# Mutating a minibinder against shikimate kinase

The surface this binder covers on shikimate kinase, here from a gammaproteobacterium, combines several helices with the loops beside them. It has an acidic side, an arginine-rich side and exposed hydrophobic side chains. A 73-residue minibinder meets it with helices 1, 3 and 4. All structures and outcomes here come from computer prediction and may not hold for real molecules.

Target sequence: MSVANNICLVGPMGAGKSTIGKKLATRLGMAFIDCDDEIEARTGTTISVIFDIEGETGFRDREEKILTELLDLSDSIIATGGGCVTRENNRALLHSANTVIYLSTDVQEQLKRTSKSRHRPLLDTPDRESRLVEMANIRDPLYAEVATITIHSQGRKATTVVQEIIDQLDHENANR

Starting binder: SEDEEKVQRIMRFMDEMGLSPEQVDAIAAKLREYLATGSREALRQARVLLFDFFRGNSEAGFFTWDFIKEVLQ

Modelled complex:
Amino acid sequence: MSVANNICLVGPMGAGKSTIGKKLATRLGMAFIDCDDEIEARTGTTISVIFDIEGETGFRDREEKILTELLDLSDSIIATGGGCVTRENNRALLHSANTVIYLSTDVQEQLKRTSKSRHRPLLDTPDRESRLVEMANIRDPLYAEVATITIHSQGRKATTVVQEIIDQLDHENANR
Amino acid sequence: SEDEEKVQRIMRFMDEMGLSPEQVDAIAAKLREYLATGSREALRQARVLLFDFFRGNSEAGFFTWDFIKEVLQ
Repeated sequence: MSVANNICLVGPMGAGKSTIGKKLATRLGMAFIDCDDEIEARTGTTISVIFDIEGETGFRDREEKILTELLDLSDSIIATGGGCVTRENNRALLHSANTVIYLSTDVQEQLKRTSKSRHRPLLDTPDRESRLVEMANIRDPLYAEVATITIHSQGRKATTVVQEIIDQLDHENANR
Repeated sequence: SEDEEKVQRIMRFMDEMGLSPEQVDAIAAKLREYLATGSREALRQARVLLFDFFRGNSEAGFFTWDFIKEVLQ
């Protein structure tokens, strides 16, 4: 009878999925679940150990399994890893989700958000920049494919982004 | 040398990703051992150290490791 009421967040690393997801969960009275954290909790080990034993393929298999299980929960905000959308089965799972929010940002914002050396100039980052551009070319269409709602987060405070998400969710409900 | 140029590129990338100087140096030492000897164990140890730093942030780990693998080719 009850349909699972989940909100999935997709988008590249540095898009703010965890920060936005936690704030959104608080505002909506929902649970927040990060897929990476959940994989570690359920396996009782770290992603480092998983990769050492099973490789990246093993990690992606566990990522797919966890997404399947999490989509059965209700009242949960699920932050997915940036590479989650690269598997066709995961895209199919996301299409079945109640709401998928694509947190879109540009490469320049990703450079800023993924750098831990904020006091250093970003002027000499050609390897990281070129890698992020390549990744975005492949993955951005996949995020857009699965998204119910697209939110552009670059240059915006997390609280503003969260409010826009809530406004769009309310708009969808009002159009029922 | 070409090998040392590769290691320096990788060290800069890791520093930019937030690894401490001690962590960068430890991984670089394993990468130099791999480049000098072909030791697959040294390469594995570099990977483990990297993913220990990125615990709970799998995509940053994969992003960085994919770059390292590409440079080492």

Each step mutates the parent, the best design so far, and is compared with it. Mutations always refer to binder residues.

## Step 1: E16I/D52S

After E16I/D52S, the binder is predicted to hold the target far more loosely than the parent does. In helix 1, E16 forms a salt bridge with target R128. Isoleucine packs against target L123, D124 and R128 but cannot pair with the charge. In helix 3, binder D52 hydrogen-bonds to target S48, which serine only grazes. Either lost polar interaction could be responsible.

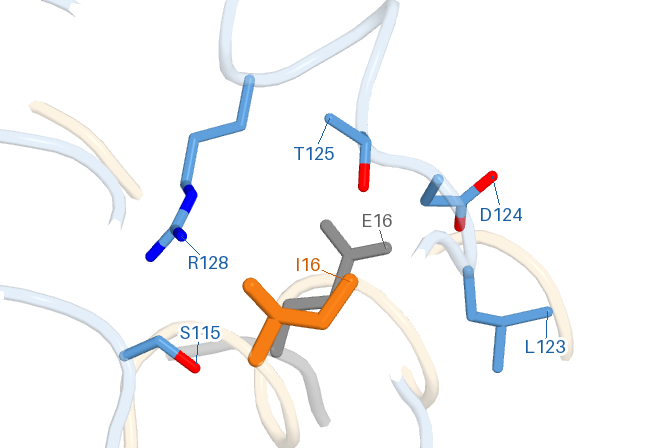
E16I near target L123, D124, T125 and R128, with the old side chain gray, the new one orange and target residues blue. Each close-up shows one of several predicted models, with close polar atoms joined by dashes; the text counts only contacts that most of the models share.

## Step 2: S20T/V48I/F67H

If S20T/V48I/F67H is introduced, binding is expected to suffer. Loop position 20 makes no lasting contact, and position 48 in helix 3 only skims the target. In helix 4, histidine lies against target D127 and R131 just as F67 does. Its smaller, more polar ring may pack less well, but the contacts show no clear cause.

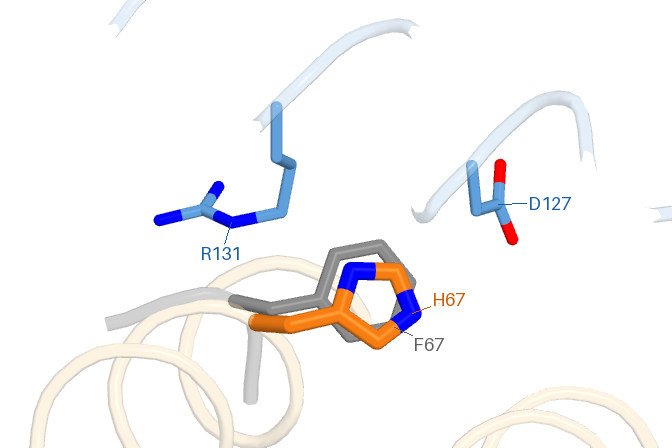
F67H beside target D127 and R131.

## Step 3: E59D

E59D is flagged as a possible affinity gain. In helix 4, E59 forms salt bridges with target R60 and R139 and touches the G81–G83 loop, but also sits near the like charge of target E63. The shorter aspartate keeps the R139 bridge and G82 contact, giving up the rest. Relief from repulsion or crowding may outweigh those losses. Binder R12 also settles against target T125. E59D is carried forward.

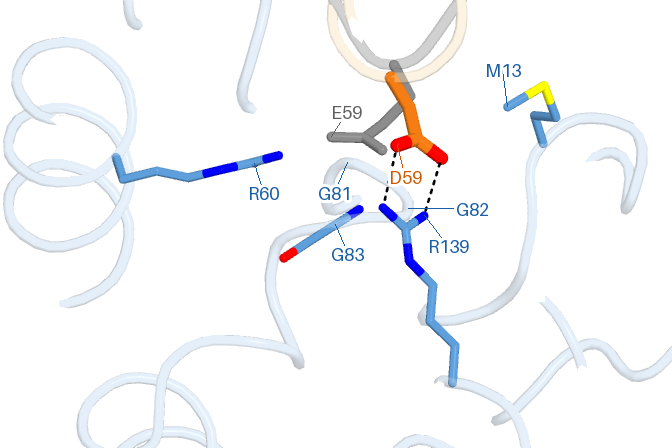
E59D among target R60, G81, G82, G83 and R139.

## Step 4: M17L/P21Q/R47W

With M17L/P21Q/R47W, the modelled grip is much weaker than the parent's. In helix 3, R47 packs against target F51 and forms a salt bridge with target D52. Tryptophan touches both but has no charge to offer, a plausible cost. Leucine at 17 keeps the contact with target R128, while P21Q in helix 2 removes a faint one with target R118. Binder R12 also leaves target T125.

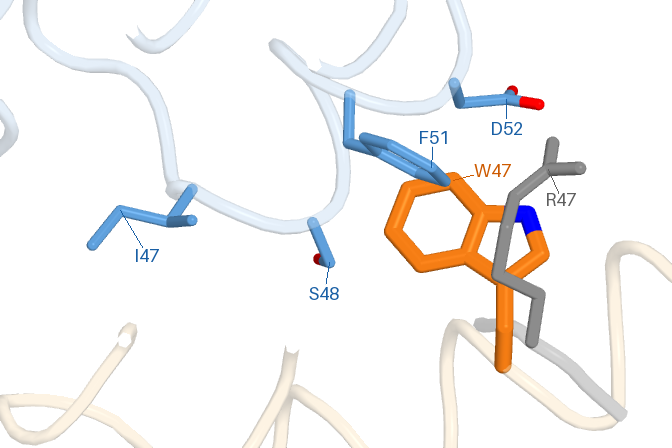
R47W next to target S48, F51 and D52.

## Step 5: E5R/V48I/E70D

For E5R/V48I/E70D, the predicted verdict is improved binding. Position 5 in helix 1 stays clear of the target, position 48 remains marginal, and D70 in helix 4 preserves the salt bridge that E70 makes with target R131. These nearly unchanged contacts do not explain the gain. All three mutations join the parent.

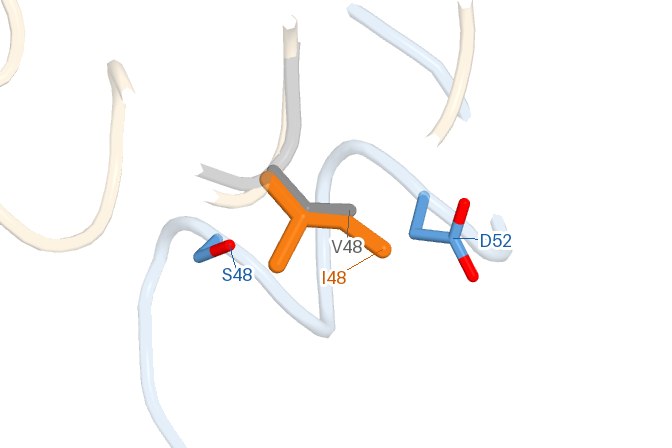
V48I near target S48 and D52.

## Step 6: G18I/R47K

G18I/R47K signals a possible large loss of affinity, with no reliable bound arrangement predicted. In the parent, loop residue G18 brushes target K116, and R47 engages target F51 and D52. Branched isoleucine may not suit a backbone shaped around glycine, while lysine keeps arginine's charge but lacks its flat, hydrogen-bonding head. Either could matter.

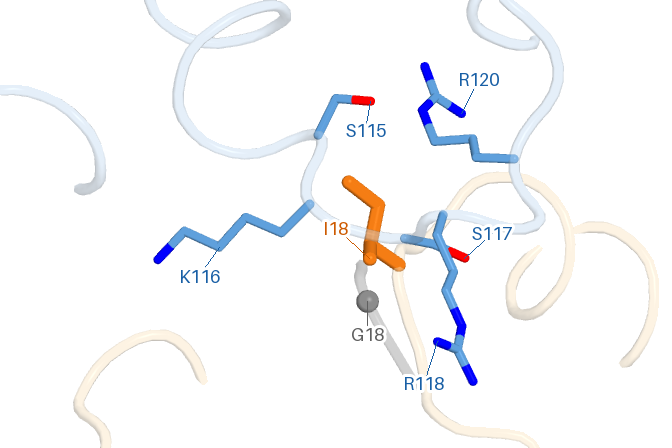
G18I near target S115, K116 and R118, with the variant laid onto the parent's pose.

## Step 7: Q8R

After Q8R, the binder is expected to hold on about as tightly as the parent. Neither side chain at this helix 1 position makes sustained contact, so the added charge has no evident partner. The mutation is not kept.

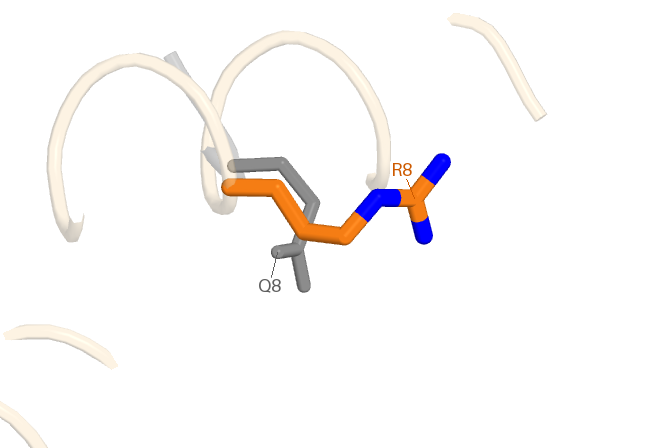
Q8R, with no target residue close enough to be drawn.

## Step 8: R12K/F51Y/D59K

If R12K/F51Y/D59K is introduced, computed binding is severely impaired, and the binder's placement becomes uncertain. In the parent, R12 touches target T125, binder F51 packs against target S48 and F51, and D59 pairs with target R139. Lysine at 59 would face that arginine with a like charge. This is a likely problem, though the other mutations may contribute.

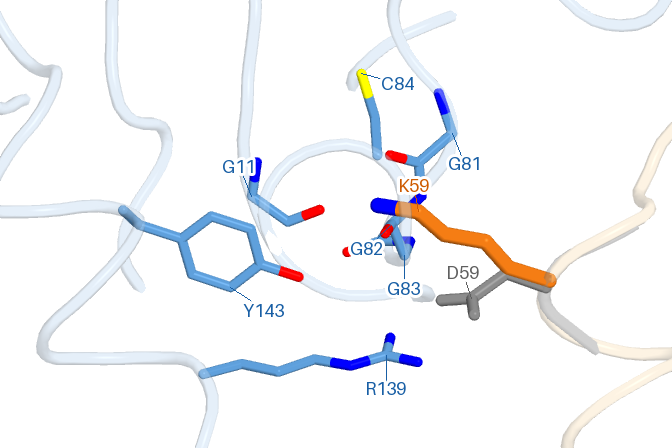
D59K near target G82, G83 and R139, with the variant laid onto the parent's pose.

## Step 9: E16L/F51Y

E16L/F51Y is flagged for a possible steep drop in affinity. Leucine still packs against target D124 and T125 and gains a backbone hydrogen bond with target K116, but loses the R128 salt bridge and a hydrogen bond to the T125 backbone. Tyrosine in helix 3 keeps the contacts of binder F51. Together with step 1, this suggests that position 16 needs its charge, although neither step tests that alone.

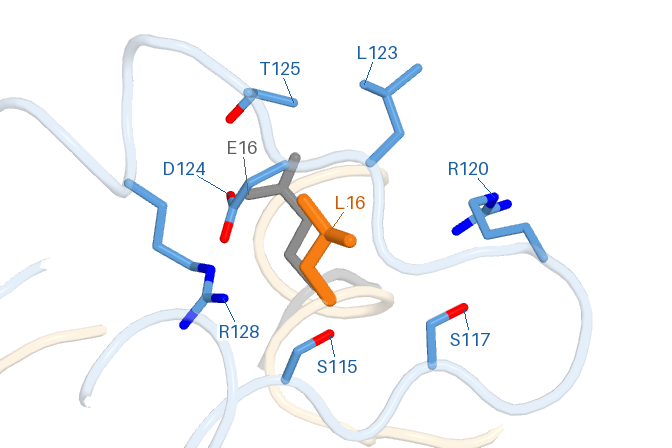
E16L beside target D124, T125 and R128.

## Step 10: D52G/N57M/A60G

With D52G/N57M/A60G, the predicted hold is far looser than the parent's. Glycine at 52 loses the hydrogen bond to target S48. Loop position 57 still only grazes target D36, and position 60 does the same with target M13, while binder D59 loses its M13 contact. Beyond the missing bond, new glycines could destabilize helices 3 and 4.

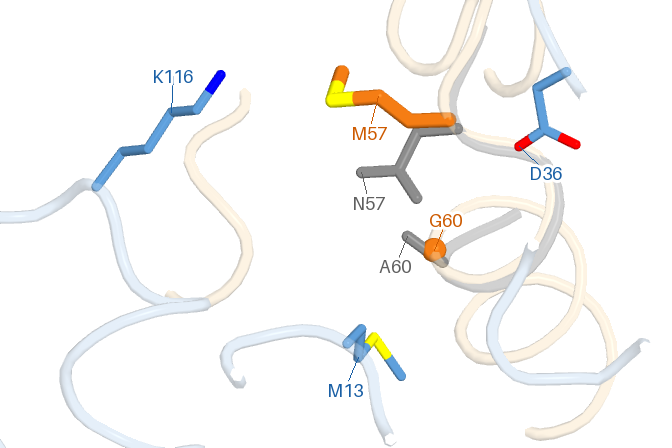
N57M and A60G near target M13, D36 and K116.

## Step 11: S58F

For S58F, the computed verdict is impaired binding. At the start of helix 4, S58 hydrogen-bonds to target D36 through both backbone and side chain, and packs against target I47 and F59. Phenylalanine keeps the backbone bond and adds packing with target D36 and E40, but has no hydroxyl. Binder F51 also loses contact with target S48. This acidic spot appears to suit a small hydrogen-bond donor better than a bulky ring.

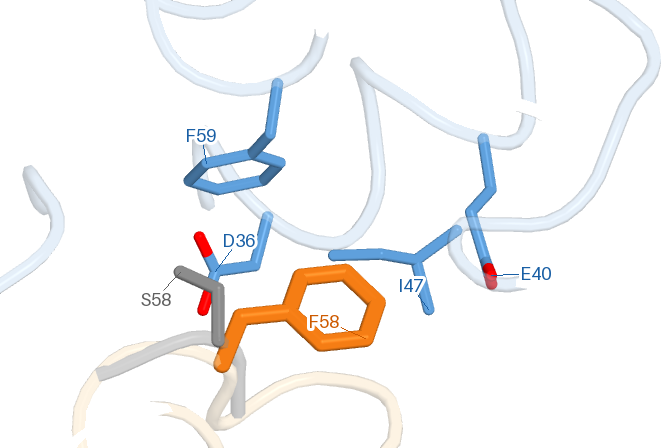
S58F among target D36, E40, I47 and F59.

## Step 12: F53Y

F53Y registers as possibly neutral for predicted affinity. F53 in helix 3 has no lasting target contact, and tyrosine only just reaches target K116, apparently too little to matter. The parent stays.

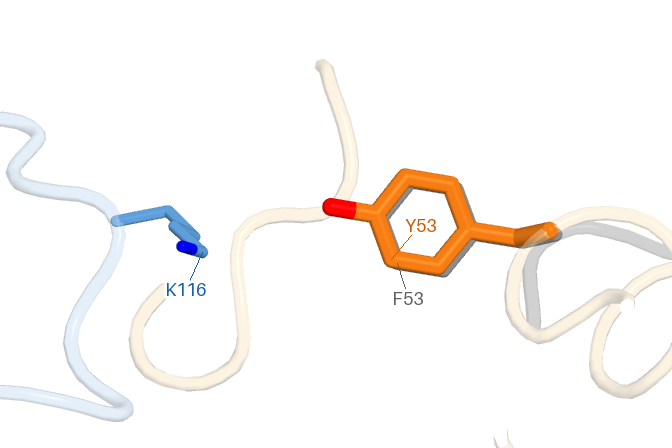
F53Y near target K116.

## Step 13: G18Y/P21Y

After G18Y/P21Y, the binder is predicted to hold on far more weakly, and no dependable pose emerges. Both parent residues have little or no target contact. Glycine and proline often shape turns, so large rings may distort the link into helix 2 or crowd the target loop around K116.

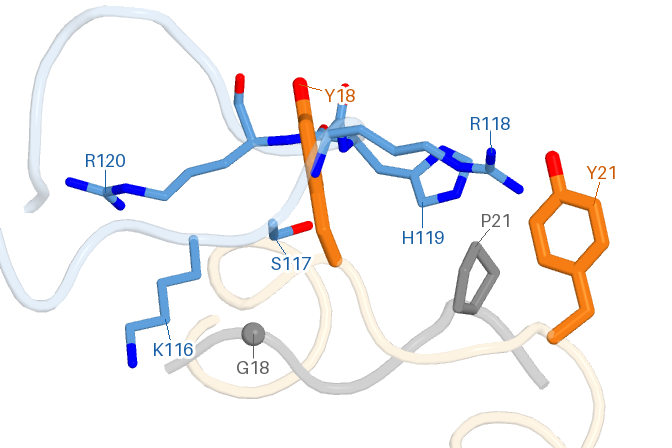
G18Y and P21Y near target K116, S117 and R118, with the variant laid onto the parent's pose.

## Step 14: Q8R/G61A

If Q8R/G61A is introduced, binding is expected to improve. Neither position contacts the target steadily, yet binder R47 gains hydrogen bonds to target S48 and packing against target D52. Q8R alone was neutral on this same parent, which points to G61A, by itself or together with R8. Alanine favors helices more than glycine does and may steady helix 4. Both mutations are carried forward.

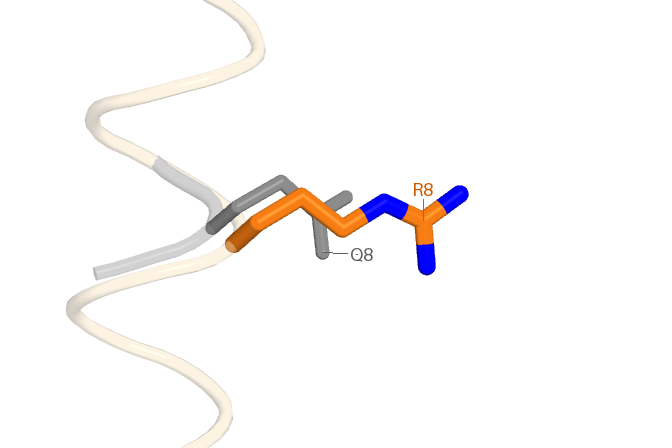
Q8R, which has no target residue near enough to be shown.

## Step 15: R44K/F63I

R44K/F63I raises a flag for a possible major affinity loss. In helix 3, lysine keeps the salt bridge to target D52 but loses arginine's packing there. In helix 4, F63 nestles among target M13, R128, R131, L132 and M135, whereas isoleucine reaches only the methionines. Binder R47 also loses its bonds to target S48. An underfilled pocket is a likely cause, though R44K may share the blame.

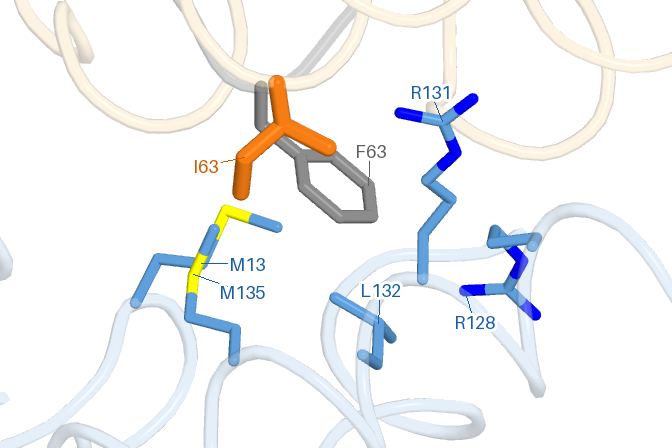
F63I among target M13, R128, R131, L132 and M135.

## The resulting design

The best design comes from step 14 and carries E5R/Q8R/V48I/E59D/G61A/E70D. It is predicted to bind far better than the starting binder, with a confidently modelled interface.

Final binder: SEDERKVRRIMRFMDEMGLSPEQVDAIAAKLREYLATGSREALRQARILLFDFFRGNSDAAFFTWDFIKDVLQ

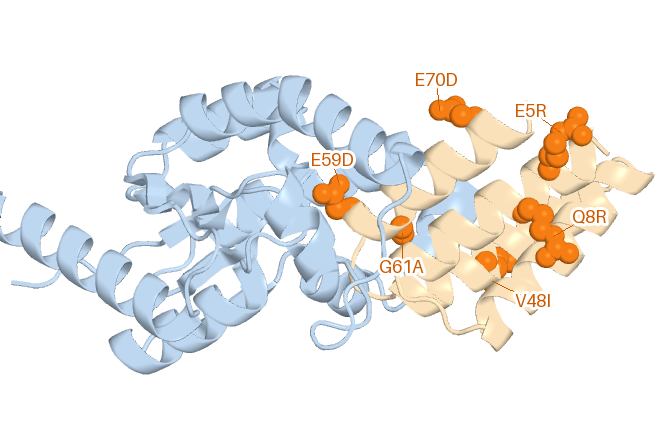
The final complex, with the target pale blue, the binder pale orange and side chains that differ from the start as orange spheres.

## What the predictions favor for this target

The favored design has an aromatic core. Binder F63 fills the pocket by target M13, L132 and M135, while binder F51, F62 and W65 gather around target F51. Binder F13 and F67 lie along target D127 and the neighboring arginines.

Matched charges surround that core. Binder E16, D59 and D70 pair with target R128, R139 and R131, respectively. Binder R44 and R47 meet target D52, and binder R9 meets target D127. Single mutations give the clearest preferences: aspartate over glutamate at 59, and serine over phenylalanine at 58, facing target D36. Alanine at 61 seems to help indirectly.

The cautions rest mostly on combined mutations and are less certain. The predictions argue against replacing charged partners with hydrophobic residues, putting a positive charge at 59, shrinking F63, adding bulk at G18, and swapping binder D52 for serine or glycine.